The target is a bacterial DUF1810 family protein.

Target sequence: MNTVERFVKAQGESYGQALTEIKNGRKRSHWMWYVFPQLKGLGRSETARYYGIENRQEAKAYMAHPVLGSRLLEISGELLKLESSDANAVFGRPDDLKLKSSMTLFYLVDGNPTFKAVLDKYFGGEIDDVTADQLDK

Starting binder sequence: SIEEIIVEIDEILDKQAPDYMELQRQAKERERAAGLEGASEGMELEEILAAYGFTPENNPLLAQFIALYRLKEELNELVRKLE

Predicted structure:
Amino acid sequence: MNTVERFVKAQGESYGQALTEIKNGRKRSHWMWYVFPQLKGLGRSETARYYGIENRQEAKAYMAHPVLGSRLLEISGELLKLESSDANAVFGRPDDLKLKSSMTLFYLVDGNPTFKAVLDKYFGGEIDDVTADQLDK
Amino acid sequence: SIEEIIVEIDEILDKQAPDYMELQRQAKERERAAGLEGASEGMELEEILAAYGFTPENNPLLAQFIALYRLKEELNELVRKLE
């Protein structure tokens, strides 16, 4: 059974690249599923399913992990520093929608104000209703 | 529509992602083995892959991945201009 370790492995080779791209204001390579994970069932591909967060317990484990939790806060914080507030400009479609889902998930599970601030800045404070409806089902 | 094409490209990229991630892993392993860990910091991913032997010329799946990703970027830009 895979645990949050699949995210550690995936990020080991690419987190630095992801952080650099976000600091420069534009996602330029393919890392969304394991850097801004979303609840399982929202993506259609095998890759999206593999990196889907299973439930509230796994999201909690993700944030409690000393590497993963701090990385999510770090890269989310970089989004708050960008002059742009246009998720489509930073991520492109459909990754802009994945950001909303990811920030909703971790806000609902962890409550860190950084995640709410990202939702406020890029999505007018709206949460992803599908994530909210499906969490804890 | 252009937006539907973007989604279809993204799904193809998702299917290819494990192969792409394996190339990225191998490139980083070669960097580490050469004693150059950290040397690729700040480089574009395509440049990193090429520095360690993975080019579009010698890897047809990489060539396809790069082309599709660039196309997705261009289509997203076009949609933004039309808004």

Every structure here, and every verdict on whether binding rises or falls, is computed rather than measured.

In the first round, the model says Met21→Gln/Tyr69→Met/Arg80→Lys weakens the interface, so the starting binder remains the baseline. The binder's Tyr69, on helix 3, lies along the target's Arg28, Ser29 and His30 and hydrogen-bonds to Lys27 and the Ser29 backbone. Methionine, lacking both ring and hydroxyl, reaches only Ser29. Lys80 hydrogen-bonds to the target's Asn88 but lets go of Ala89, while Gln21 trades packing against the target's Ala10 for a hydrogen bond to Tyr34.

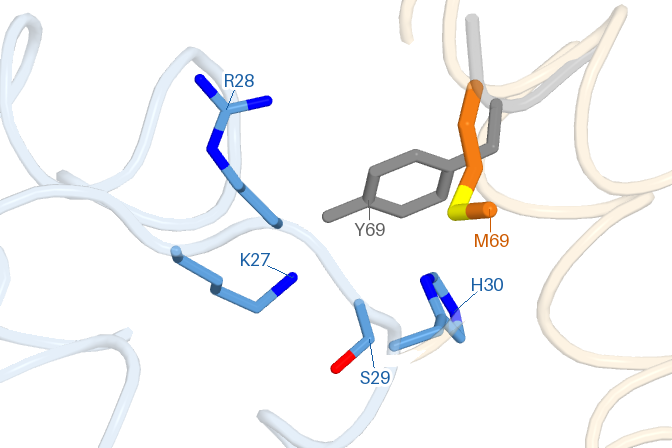
Tyr69→Met beside target Lys27, Arg28, Ser29 and His30, with the old side chain gray, the new one orange and target residues blue. Here and below, any dashes link polar atoms that lie close in one sampled model; some don't hold up in repeat predictions, and the text doesn't count them.

Asp19→Glu/Leu45→Asn/Glu83→Gln yields a binder predicted to grip the target more firmly, and it becomes the baseline. Leu45, on helix 2, only grazes the target's Gln17 and Ser29, whereas asparagine rests against the former and hydrogen-bonds to the latter. Closer engagement here is a plausible cause, since the other edited positions make no lasting target contact.

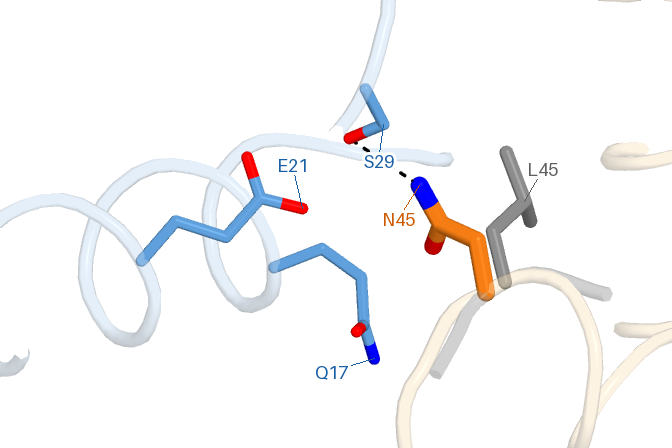
Leu45→Asn with target Gln17, Glu21 and Ser29.

Modeling suggests that, upon Ala17→Pro/Arg25→Tyr/Glu44→Lys, the binder loses much of its affinity, and no reliable complex emerges. In the baseline, Ala17 and Arg25 of helix 1 sit against the target's Trp33 and Glu13. Proline may distort that helix, and lysine at loop position 44 would bring positive charge near the target's Arg28.

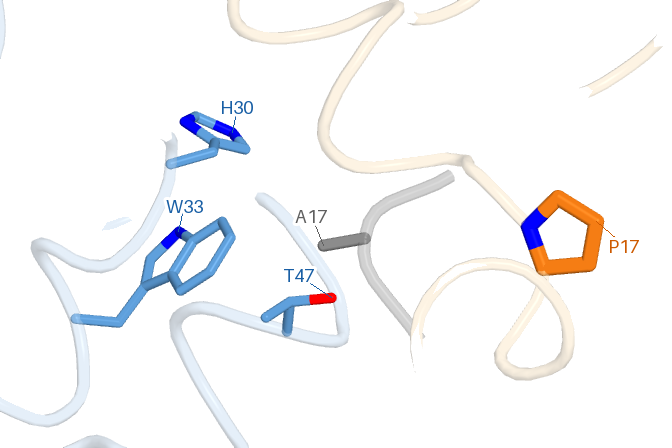
Ala17→Pro, superimposed on the baseline pose, with target His30, Trp33 and Thr47.

The predicted interaction between the target and the Tyr69→Asp/Asn76→Gln/Arg80→Lys variant suffers severely. Asp69 hydrogen-bonds to the target's His30 but covers none of the loop as tyrosine does. Further along helix 3, Gln76 keeps asparagine's hydrogen bond to the target's Arg93 backbone without its snug fit against Gly92 and Arg93. Lys80 hardly reaches the target's Asn88 and Ala89.

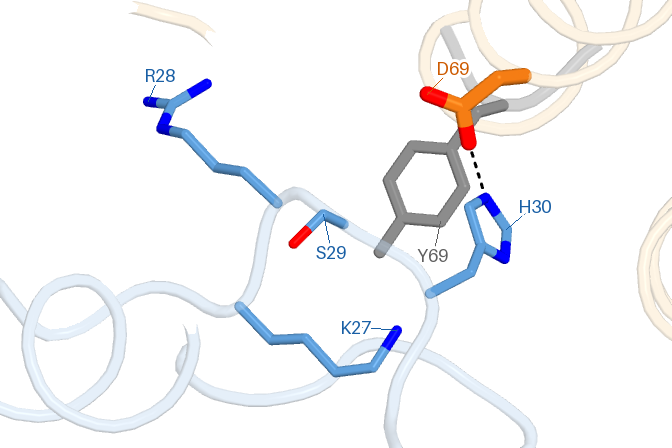
Tyr69→Asp with target Lys27, Arg28, Ser29 and His30.

The model says Ala17→Phe/Tyr69→Asp/Asn76→Gln greatly weakens the interface, leaving no trustworthy pose. The edits at 69 and 76 repeat those of the previous round, which still gave a defined complex. Phenylalanine may add a clash where alanine fits beside the target's Trp33, though this is only an inference.

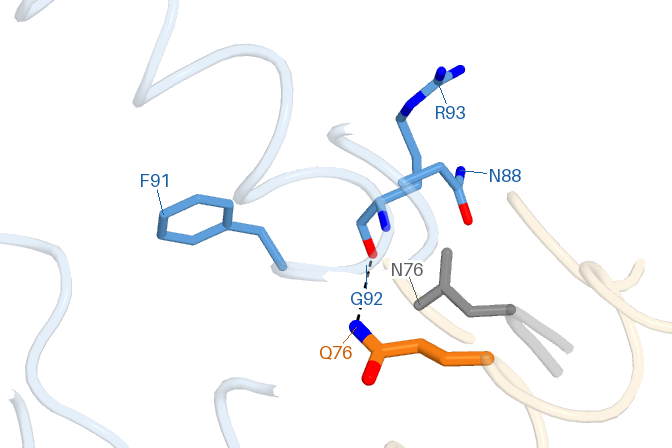
Asn76→Gln with target Asn88, Phe91, Gly92 and Arg93.

Asp10→His/Ala17→Ile/Lys72→Val yields a binder expected to grip far less firmly, again without a dependable pose. The edits remove the acid that pairs with the target's Lys98 and put a branched side chain beside its Trp33. Any relief from removing the binder's Lys72, near the like-charged target Lys27, evidently fails to compensate.

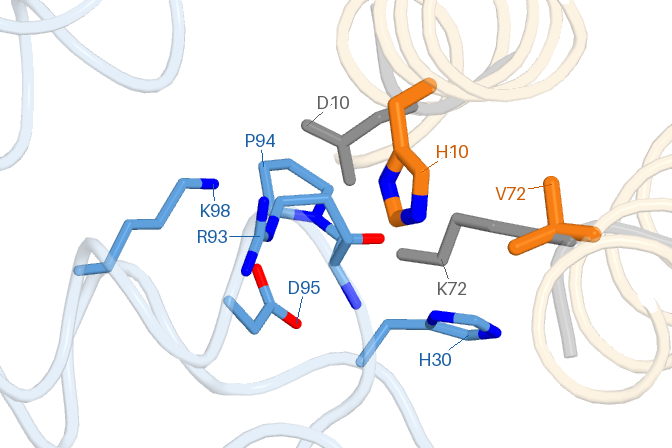
Asp10→His and Lys72→Val with target His30, Arg93, Pro94, Asp95 and Lys98.

Modeling suggests that, upon Met21→Gln/Asn45→Val/Leu49→Phe, the binder gains affinity, and these edits are carried forward. Gln21 replaces methionine's packing against the target's Ala10, Tyr34 and Tyr51 with a hydrogen bond to Tyr51. Val45 leans on the target's Ser29, and Phe49 makes no steady contact. New hydrogen bonds also join the binder's Met43 backbone to target Gln17, and its Arg70 to the target's Arg28 backbone. Gln21 was also in the weaker first variant, so its companions matter.

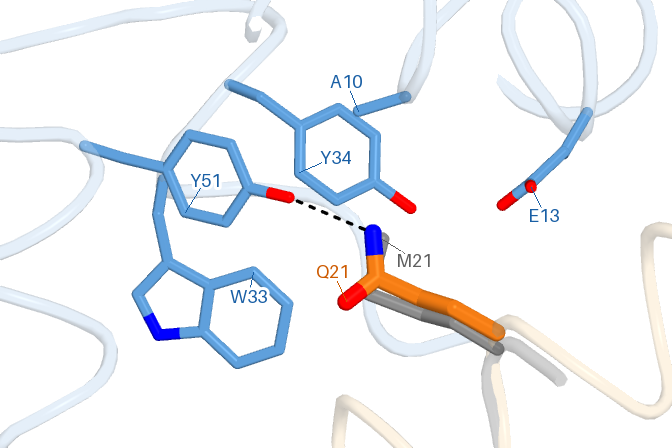
Met21→Gln with target Ala10, Glu13, Trp33, Tyr34 and Tyr51.

The modeled interaction between the target and the Glu11→Val/Glu44→Arg/Glu73→Asp variant suffers. In the baseline, Glu44 and Glu73 both form salt bridges with the target's Arg28. Arg44 now confronts it with a like charge, and the shorter Asp73 pairs with the target's Arg26 instead. Leaving Arg28 without these partners probably costs more than losing Glu11's faint contact with target Arg44.

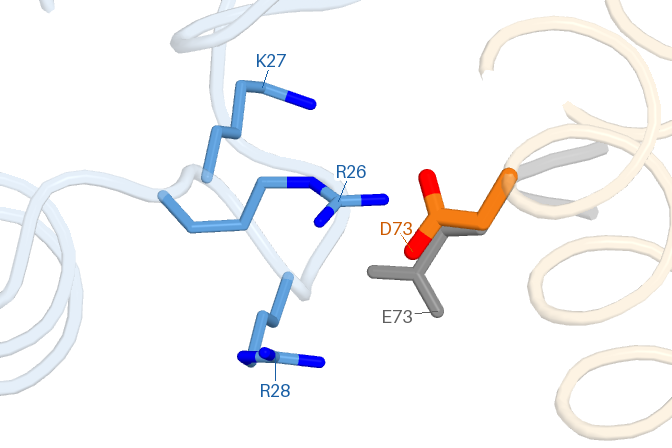
Glu73→Asp with target Arg26, Lys27 and Arg28.

The model says Asp10→Glu/Phe65→Tyr/Tyr69→Glu weakens the interface sharply. Glu10 preserves the contacts with the target's Pro94 and Lys98, and Tyr65 still lies against its His30. Suspicion therefore falls on Glu69, which touches the target's Ser29 and hydrogen-bonds to His30 but abandons Lys27 and Arg28. Even beside a basic loop, an acid seems a poor substitute for the broad ring.

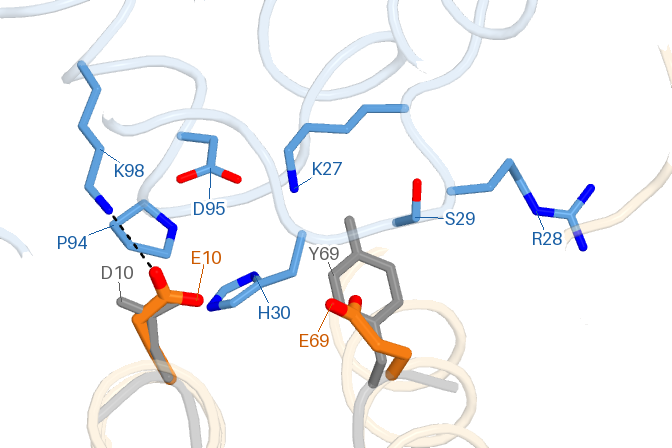
Tyr69→Glu and Asp10→Glu with target Lys27, Arg28, Ser29, His30, Pro94, Asp95 and Lys98.

Gln21→Lys/Glu44→Thr/Arg80→Lys yields a binder with a much looser predicted grip. Lys21 gives up the target's Tyr51 but looks well accommodated, forming a salt bridge with Glu13 and hydrogen bonds to Tyr34 and the Ala10 backbone. However, Thr44 cannot pair with the target's Arg28, and Lys80 loses arginine's hold on Asn88 and Ala89. Those losses may outweigh the new contacts.

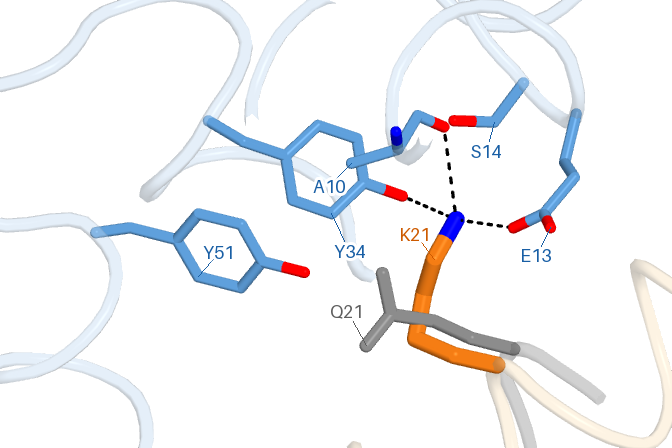
Gln21→Lys with target Ala10, Glu13, Ser14, Tyr34 and Tyr51.

Modeling suggests that, upon Tyr69→His/Glu73→Leu/Asn76→Arg, the binder loses affinity heavily and has no convincing placement. All these edits alter the contact face of helix 3. Histidine has less reach than tyrosine, leucine cannot form a salt bridge with the target's Arg28, and arginine brings bulk and positive charge toward its Arg93. Their individual effects cannot be separated.

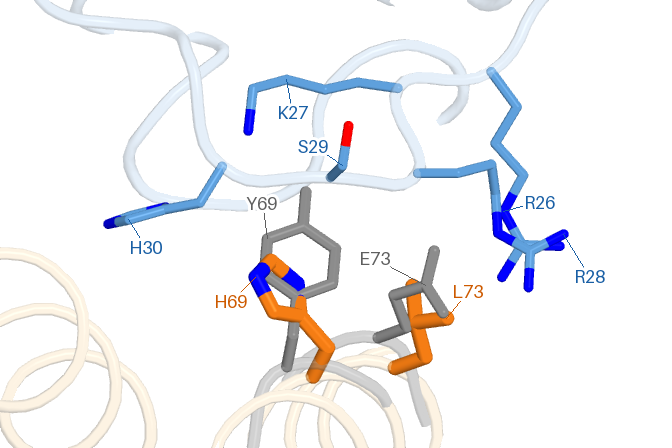
Tyr69→His and Glu73→Leu, superimposed on the baseline pose, with target Arg26, Lys27, Arg28, Ser29 and His30.

The computed interaction between the target and the Glu44→Gln/Arg70→Asn/Asn76→Thr variant suffers badly, and the pose is uncertain. Gln44 keeps glutamate's shape but not the charge that attracts the target's Arg28. Asn70 is probably too short to reach that residue's backbone, and Thr76 lacks the amide that asparagine offers to the target's Arg93 backbone.

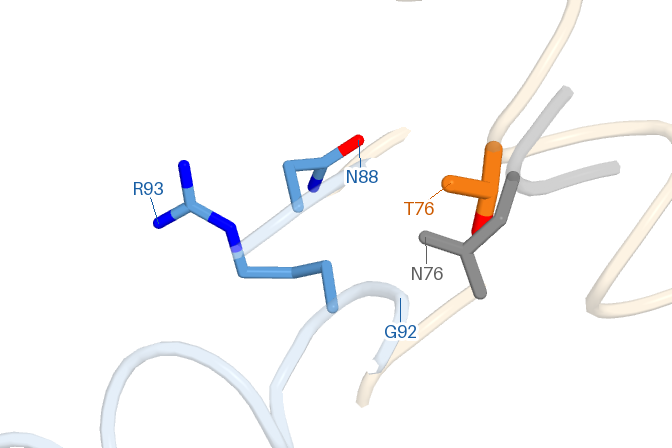
Asn76→Thr with target Asn88, Gly92 and Arg93.

The model says Val7→Ile/Ala39→Ser/Ala51→Arg strengthens the interface, making this the new baseline. On helix 1, the extra carbon of Ile7 brings it against the target's Pro94, a nonpolar ring that valine does not steadily reach. The binder's Glu73 also gains a salt bridge to target Arg26. Ser39 and Arg51 have no consistent target contact, so any contribution from them is presumably indirect.

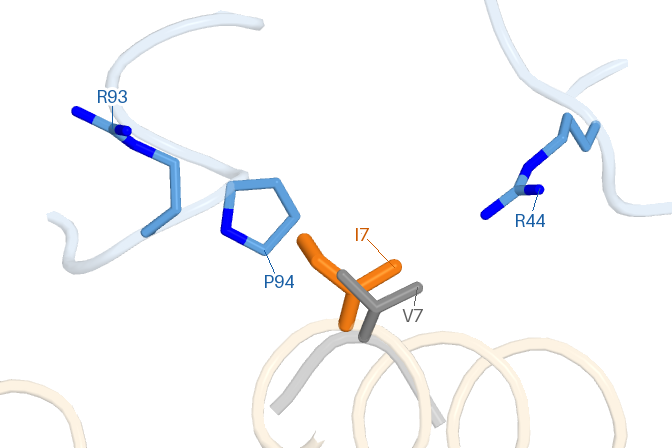
Val7→Ile with target Arg44, Arg93 and Pro94.

Arg25→Glu/Arg32→His/Tyr69→Asn yields a binder predicted to hold the target far less firmly. Glu25 finds a salt bridge with the target's Lys9 but sits against the like-charged Glu13. His32 gives up only a glancing contact with target Gly12. Asn69 merely brushes the target's His30, leaving the rest of tyrosine's footprint uncovered, which is probably the larger loss.

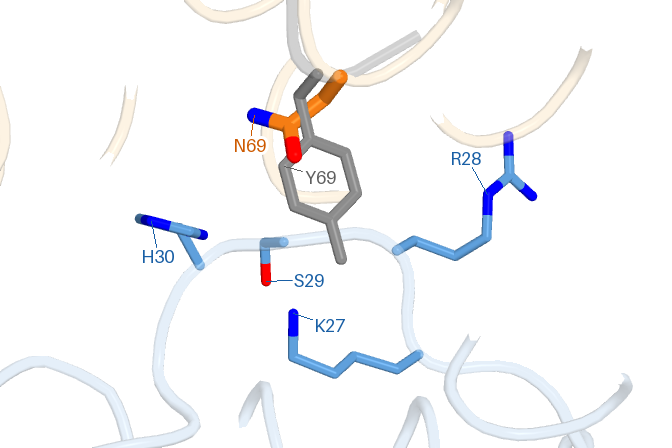
Tyr69→Asn with target Lys27, Arg28, Ser29 and His30.

Modeling suggests that, upon Leu13→Thr/Lys28→Leu/Arg80→Gln, the binder's affinity falls steeply. Thr13 still meets the target's His30, and Leu28 settles against its Glu13. Gln80 keeps a hydrogen bond to the target's Asn88 but loses both that residue's backbone and Ala89, suggesting again that arginine's reach matters. Elsewhere, the binder's Ile7 leaves target Pro94, and its Asp14 no longer hydrogen-bonds to His30.

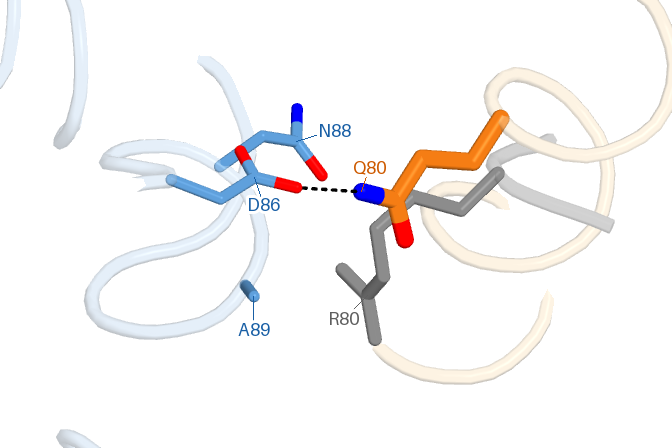
Arg80→Gln with target Asp86, Asn88 and Ala89.

The predicted interaction between the target and the Ile48→Val/Leu61→Phe/Ile66→Leu variant benefits, and the baseline takes these edits. Their own contacts do not explain why: Val48 skims the target's Gln17 as isoleucine does, and the others have no regular target contact. Repacking within the binder may shift its helices, since Val45 now meets target Gln17 and Arg70 lies against target Arg28, while Ala17 parts from target Trp33.

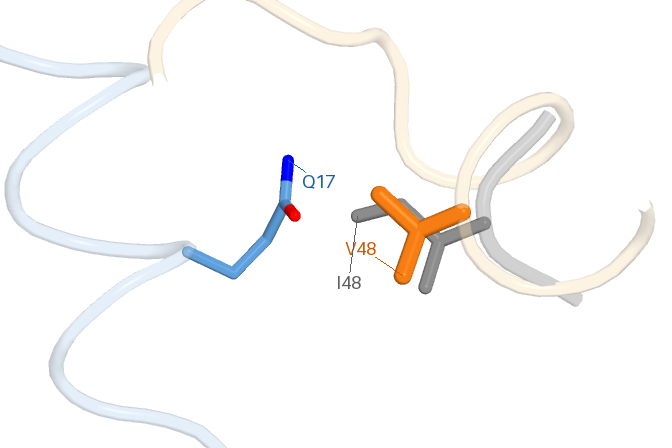
Ile48→Val with target Gln17.

The model says Pro18→Ala/Glu44→Lys/Glu73→Asn weakens the interface drastically. Ala18 loses only a marginal contact with the target's Thr47, but Lys44 and Asn73 forfeit the salt bridges to its Arg28 and, for position 73, Arg26. The binder's Arg70 disengages too. A new pairing of binder Glu77 with target Arg26 apparently cannot make up for this.

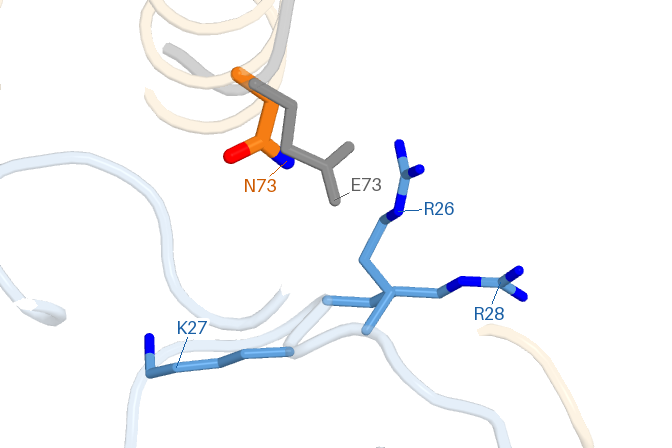
Glu73→Asn with target Arg26, Lys27 and Arg28.

The best design is thus the baseline from round 16, with a confidently modeled interface and much stronger predicted binding than the start. It carries Val7→Ile/Asp19→Glu/Met21→Gln/Ala39→Ser/Leu45→Val/Ile48→Val/Leu49→Phe/Ala51→Arg/Leu61→Phe/Ile66→Leu/Glu83→Gln.

Final binder sequence: SIEEIIIEIDEILDKQAPEYQELQRQAKERERAAGLEGSSEGMEVEEVFARYGFTPENNPFLAQFLALYRLKEELNELVRKLQ

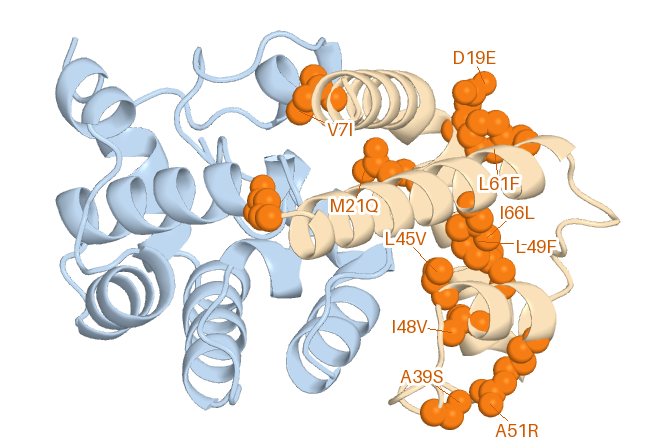
The whole final complex, with the target pale blue, the binder pale orange and side chains that differ from the start as orange spheres.

Because every round combines edits, the lessons rest on recurring patterns. The predictions favor, above all, a binder that covers the target's loop from Arg26 to His30. That means tyrosine at binder position 69 for its ring and hydroxyl, glutamates at 44 and 73 facing the target's arginines, and Arg70 reaching the Arg28 backbone, with Leu13 and Phe65 against His30. Further along helix 3, they favor a compact Asn76 against the target's Gly92 and Arg93, and a long Arg80 spanning its Asn88 and Ala89.

On helix 1, the favored design places Ile7 against target Pro94, Asp10 opposite target Lys98 and Gln21 at target Tyr51. Asp14, never edited, hydrogen-bonds to the target's His30, Trp33 and Ser45. On helix 2, a modest side chain such as valine or asparagine at 45 suits the target's Gln17 and Ser29.

The predictions disfavor proline or bulky residues in place of the binder's Ala17, neutral or positive residues at 44, shortening or neutralizing Glu73, and every replacement tried for Tyr69, Asn76 and Arg80. The computed gains come from keeping these residues while adjusting the margins of the interface and positions away from it.